The binder covered a mostly helical surface of the bifunctional ligase/repressor BirA from Planctomycetia. One part of this surface was a helix near the N-terminus, which displayed aromatic and aliphatic side chains among charged ones. The other was a later helical segment, rich in basic and polar residues, together with the loop that followed it.

Target sequence: MTHYERAIEIQQRLDVVLGLVAAGQLSTPQIADELGVSTATVSRCIEALRKQGHHIKAEKLDGQWCYRLLERMTNRSTKLTKAGKP

Starting sequence of the 66-residue minibinder: SRAELIRRLERFLRELDERLARAEREAKGGPELEESTDLIILDVLGDMSPPMARAFLAYIERHHRQ

Structures and changes in binding were all computed predictions, and none was measured.

In the starting model, binder helix 1 lay against target His3 and Tyr4. Helix 2 reached from target Arg6, Ala7 and Ile10 across to Arg44, Lys51 and Gln52, while helix 3 ran from target Gln52 and His54 back to Tyr4. Each step was made on, and compared with, the best design up to that point, termed the reference.

The first step was Pro50→Gly in binder helix 3, where the proline rested against target Gln52 and His54. Should this substitution be adopted, the prediction ran, the target would be held more weakly. The glycine only grazed Gln52, and the salt bridge between binder Asp47 and target Lys51 disappeared. Removing the ring plausibly cost both packing surface and backbone rigidity in this sequence context. The starting design remained the reference.

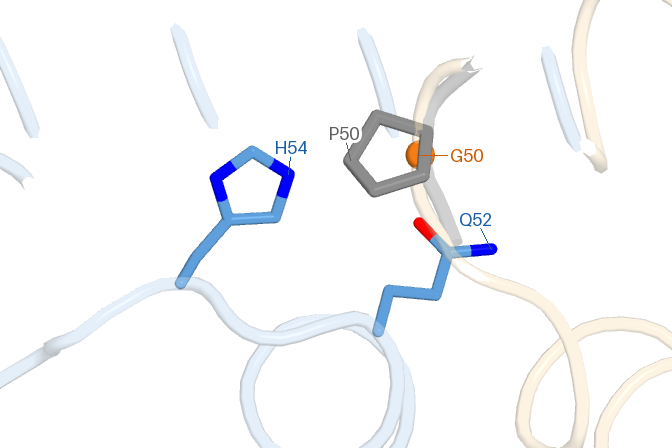
Binder Pro50→Gly beside target Gln52 and His54, with the old side chain in gray, the new residue in orange and target residues in blue. The close-ups each come from a single predicted structure, whose polar contacts are dashed; the text goes by what most predictions agree on, which may be fewer bonds.

The second step, Arg54→His, replaced a helix 3 arginine that had no lasting contact with the target. For this substitution, predicted binding was higher. Binder His54 formed a hydrogen bond to target Asp15, perhaps because the compact imidazole was easier to position there than a long, flexible arginine. The variant became the reference.

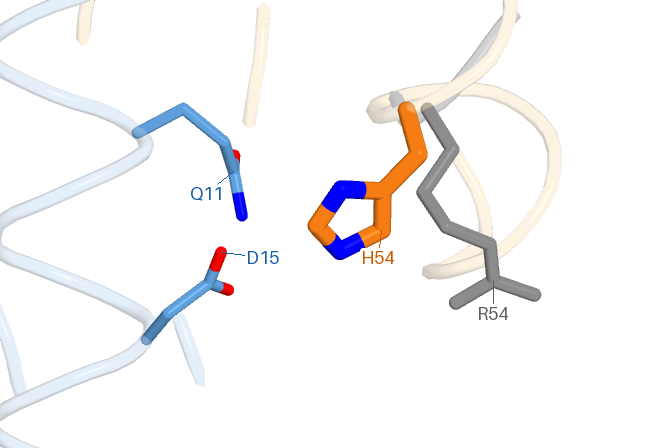
Binder Arg54→His with target Gln11 and Asp15.

The third step combined Glu35→Arg in helix 2 with Arg65→Leu in the binder's terminal loop. Glu35 had brushed target Arg44, and Arg65 had formed a salt bridge with target Glu5. There was reason to expect that the pair made binding stronger. Leu65 packed against target Tyr4 and Glu5, whereas Arg35 brought a like charge close to Arg44. Nonpolar packing at the tyrosine may have outweighed that repulsion and the lost salt bridge, but neither substitution was tested alone, so neither could be credited. Both were carried forward.

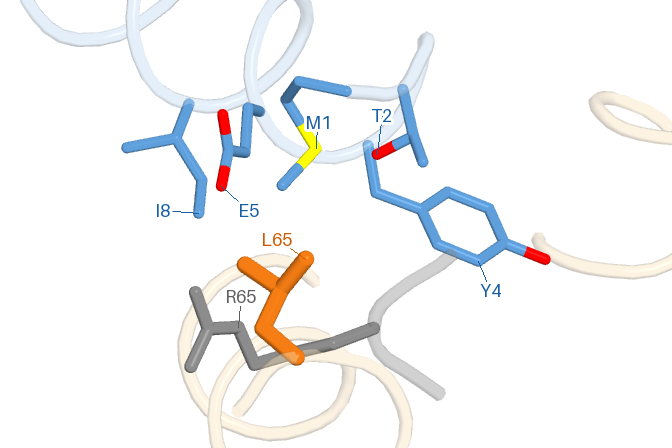
Binder Arg65→Leu with target Met1, Thr2, Tyr4, Glu5 and Ile8.

Next came Gly46→Leu in helix 2, where the glycine made light contact with target Ala48, Lys51 and Gln52. When leucine was introduced, the modelled complex was far weaker. Leu46 packed against Ala48 and Lys51, but binder Asp43 and Asp47 lost their salt bridges to Lys51, and binder Leu45 lost its backbone hydrogen bond to Gln52. A branched, nonpolar side chain seemed to disturb the close approach of the helix to this polar patch. Glycine was kept.

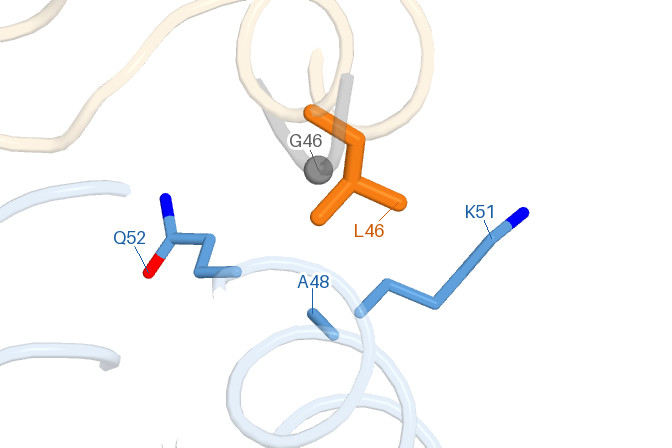
Binder Gly46→Leu with target Ala48, Lys51 and Gln52.

The fifth step, Leu45→Val, shortened the neighboring residue, which lay against target Ile10 and Gln11 and made the backbone hydrogen bond to target Gln52. Were valine adopted, the target was predicted to be held much more weakly. The hydrogen bond survived, but the side-chain packing did not. Binder Leu57 also lost contact with target Ala7, although binder Leu42 gained one with target Ala48. Valine was probably too short to fill the space, and its β-branching is less suited to a helix. The reference was unchanged.

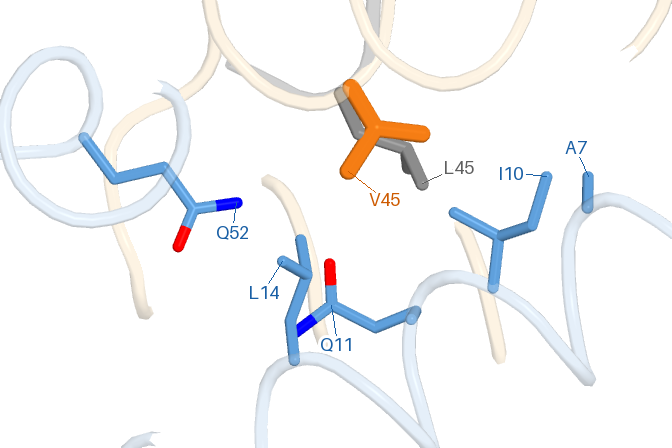
Binder Leu45→Val with target Ala7, Ile10, Gln11, Leu14 and Gln52.

In the sixth step, Leu57→Tyr altered a helix 3 residue seated among target Ala7, Ile8 and Gln11. For this substitution, computed binding was far lower. The variant could not be placed on the target with confidence, so no new contacts could be read. One possibility was that the large, rigid ring did not fit a site that accommodated leucine. Leu57 was retained.

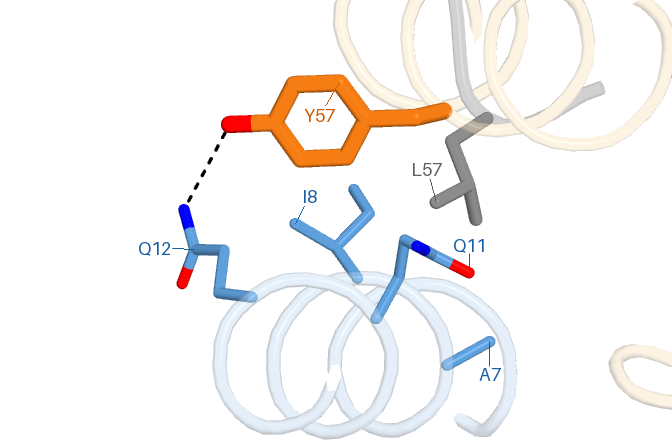
Binder Leu57→Tyr with target Ala7, Ile8, Gln11 and Gln12.

The seventh step, Gly46→Glu, returned to the glycine that skimmed target Ala48, Lys51 and Gln52. There was reason to expect that it made binding neither stronger nor weaker. Glu46 packed against Ala48 and Lys51 and formed salt bridges with target Arg44 and Lys51, while binder Asp43 and Asp47 lost theirs to Lys51. One set of ion pairs had apparently been traded for another, and the position evidently had room for a side chain. The reference kept its glycine.

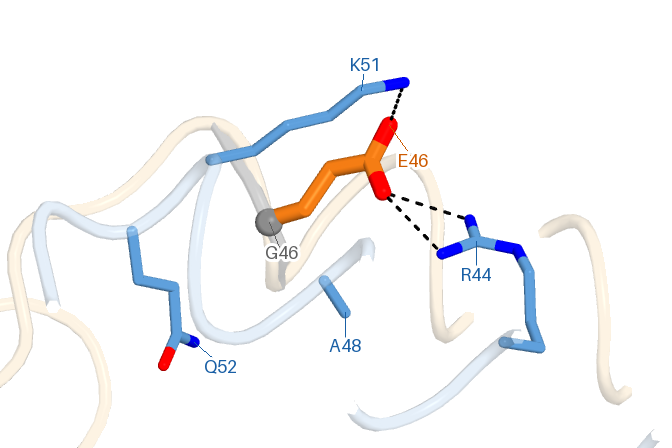
Binder Gly46→Glu with target Arg44, Ala48, Lys51 and Gln52.

The eighth step applied Pro50→Gly to a reference that now carried Arg35, His54 and Leu65, with the proline still lying against target Gln52 and His54. When glycine was introduced here, the predicted complex was essentially no different in strength. Gly50 made a backbone-to-backbone hydrogen bond with Gln52, and binder Leu42 exchanged its contact with target Ile10 for one with Ala48. The new bond may have offset the lost packing, which suggested that the cost of this substitution depended on the rest of the binder. Proline stayed.

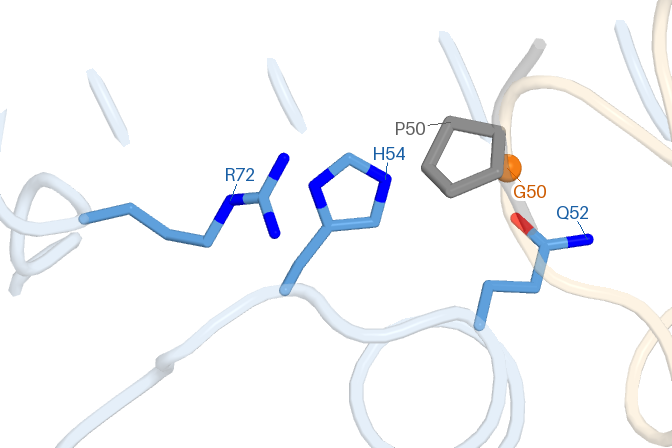
Binder Pro50→Gly with target Gln52, His54 and Arg72.

Ile41→Thr followed, at a helix 2 position in contact with target Arg6, Ala7 and Ile10. Should threonine be adopted, the model indicated, the target would be held about equally tightly. Thr41 no longer reached Arg6 but still packed against Ala7 and Ile10. As a β-branched residue with a methyl group, it presumably preserved the more useful part of the isoleucine's shape. It was not carried forward.

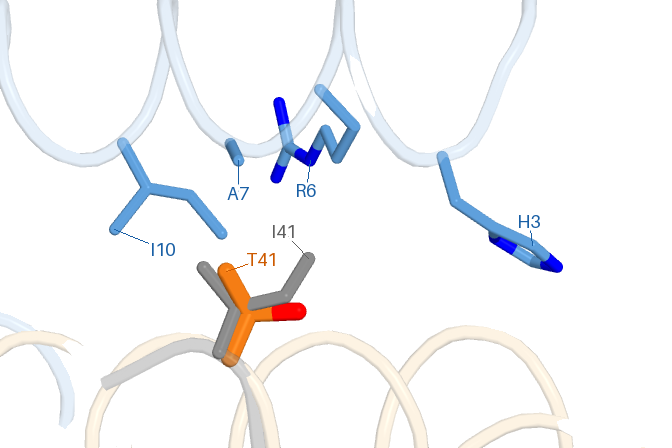
Binder Ile41→Thr with target His3, Arg6, Ala7 and Ile10.

The tenth step, Asp38→Glu, lengthened a helix 2 acid that formed a salt bridge with target Arg6 and leaned on target Ile10. For this substitution, predicted binding was steady. Glu38 kept both interactions and added a salt bridge to target Arg13. The extra ion pair may have been worth little because water competes well for surface charges. Aspartate remained in the reference.

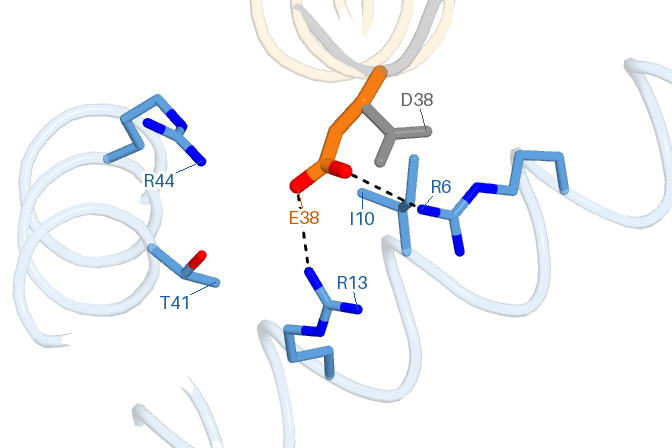
Binder Asp38→Glu with target Arg6, Ile10, Arg13, Thr41 and Arg44.

Asp38→Met then placed an uncharged side chain at the same position, where the aspartate met target Arg6 and Ile10. There was reason to expect binding that was neither stronger nor weaker. Met38 packed against Ile10 without any salt bridge. Since neither adding an ion pair nor removing one had much effect, charge at this position appeared to contribute little. The reference again stood.

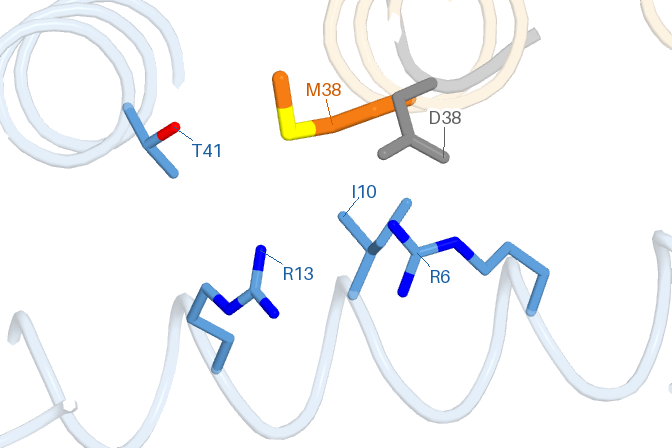
Binder Asp38→Met with target Arg6, Ile10, Arg13 and Thr41.

The twelfth step was Ile60→Met in helix 3, where the isoleucine lay against target Tyr4. When methionine was introduced, the computed complex was weaker. Met60 still touched Tyr4, binder Glu61 gained packing and a hydrogen bond with it, and binder Leu42 reached target Ala48. On helix 1, however, binder Leu13 and Asp17 lost their hold on the tyrosine, including the Asp17 hydrogen bond. Isoleucine may therefore have helped to seat the ring between helices 1 and 3, and it was kept.

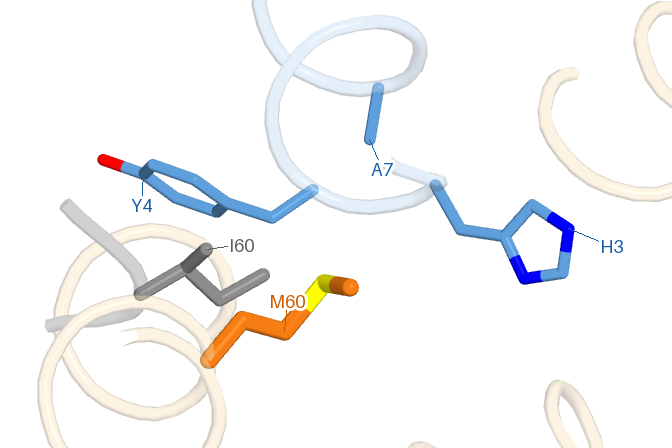
Binder Ile60→Met with target His3, Tyr4 and Ala7.

In the thirteenth step, Gly46→Gln put an amide where the glycine lightly met target Ala48, Lys51 and Gln52. Were it adopted, the target was expected to be held about as tightly as before. Gln46 packed against Ala48 and Lys51, binder Leu42 traded target Ile10 for Ala48, and binder Asp43 and Asp47 again lost their salt bridges to Lys51. Loss of those bridges was thus unlikely to explain the earlier leucine result by itself. Of the three replacements, only leucine was nonpolar, and only leucine broke the hydrogen bond between binder Leu45 and target Gln52. Glycine was retained.

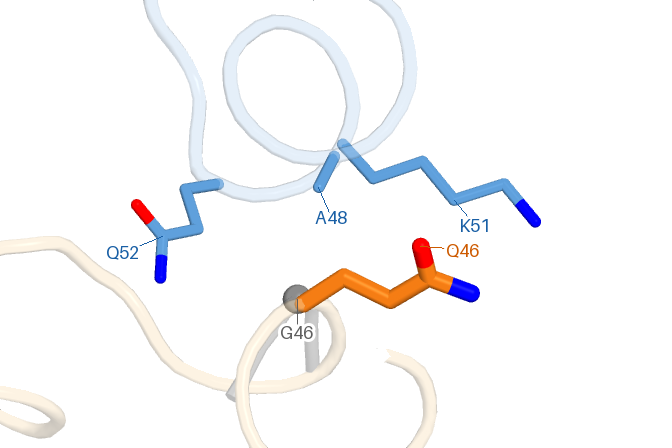
Binder Gly46→Gln with target Ala48, Lys51 and Gln52.

The fourteenth step, Leu20→Val, changed a helix 1 residue that rested on target His3. For this substitution, modelled binding was higher. Val20 maintained the contact, and binder Leu16 now packed against His3 as well. The smaller side chain may have allowed the histidine to settle closer to the helix. This variant became the reference.

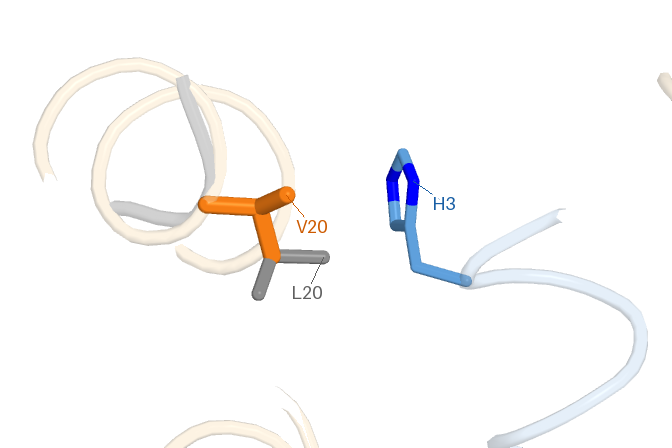
Binder Leu20→Val with target His3.

Met48→Tyr was then made in the loop between binder helices 2 and 3, where the methionine had only a glancing contact with target Gln52. There was reason to expect that it made binding much weaker. Tyr48 touched Gln52 just as lightly, and binder Leu45 regained a contact with target Ile10 that the current reference lacked. The contacts did not explain the result, although an effect on the binder's own fold was conceivable. Methionine was kept.

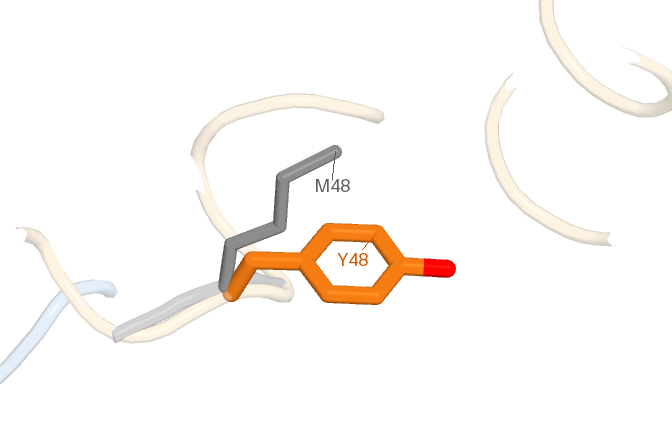
Binder Met48→Tyr, with no target residue near enough to be drawn.

The sixteenth step paired Leu45→Pro with Leu65→Pro. Leu45 had packed against target Gln11 and made a backbone hydrogen bond to target Gln52, while Leu65 had covered target Tyr4 and Glu5. When both prolines were introduced, the predicted complex was far weaker. No reliable binding arrangement emerged. Proline lacks the amide hydrogen used in helical bonding and might have distorted helix 2, but the effects of the two substitutions could not be separated. Neither was retained.

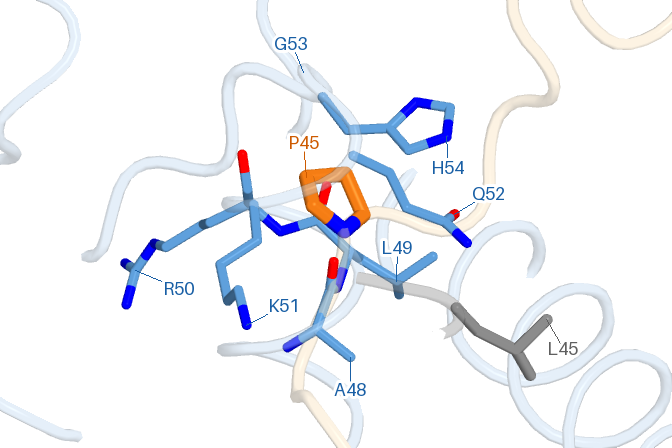
Binder Leu45→Pro, superimposed on the pose of the reference, with target residues Ala48 through His54.

The seventeenth step, Asp47→Lys, reversed the charge of a helix 2 residue that formed a salt bridge with target Lys51. Should lysine be adopted, the prediction was that the target would be held about equally tightly. Lys47 made no persistent contact with the target and may simply have turned toward solvent, which again suggested that this bridge was dispensable. The reference kept Asp47.

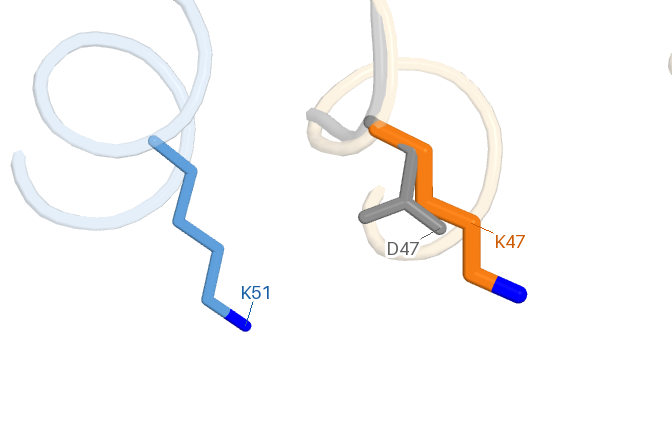
Binder Asp47→Lys with target Lys51.

The best design overall was the reference established at the fourteenth step, carrying Leu20→Val, Glu35→Arg, Arg54→His and Arg65→Leu. Its predicted binding was far better than that of the starting design, and its interface was modelled with confidence.

Final sequence: SRAELIRRLERFLRELDERVARAEREAKGGPELERSTDLIILDVLGDMSPPMAHAFLAYIERHHLQ

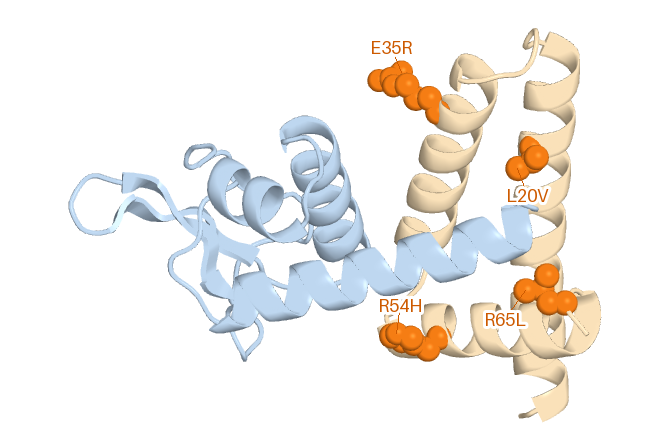
The whole final complex, with the target in pale blue, the binder in pale orange and the side chains that differ from the start as orange spheres.

Taken together, the predictions favored closely fitted aliphatic side chains along the target's N-terminal helix. Binder Leu45 against target Gln11, and binder Leu57 against target Ala7, Ile8 and Gln11, appeared central. Target Tyr4 was enclosed by binder Leu13, Asp17, Ile60, His64 and Leu65, the last of which was favored only as tested alongside Arg35. The smaller valine was preferred to leucine at binder position 20, opposite target His3, and a hydrogen-bonding histidine to arginine at binder position 54, opposite target Asp15.

Individual salt bridges from binder positions 38, 43 and 47 seemed to matter less, and position 41 accepted threonine. Binder position 46 suited glycine or a long polar side chain that left the backbone hydrogen bond from Leu45 to target Gln52 intact, while proline was the safer choice at position 50. The predictions argued against methionine at binder position 60, and strongly against valine at 45, leucine at 46, tyrosine at 48 or 57, and prolines together at 45 and 65.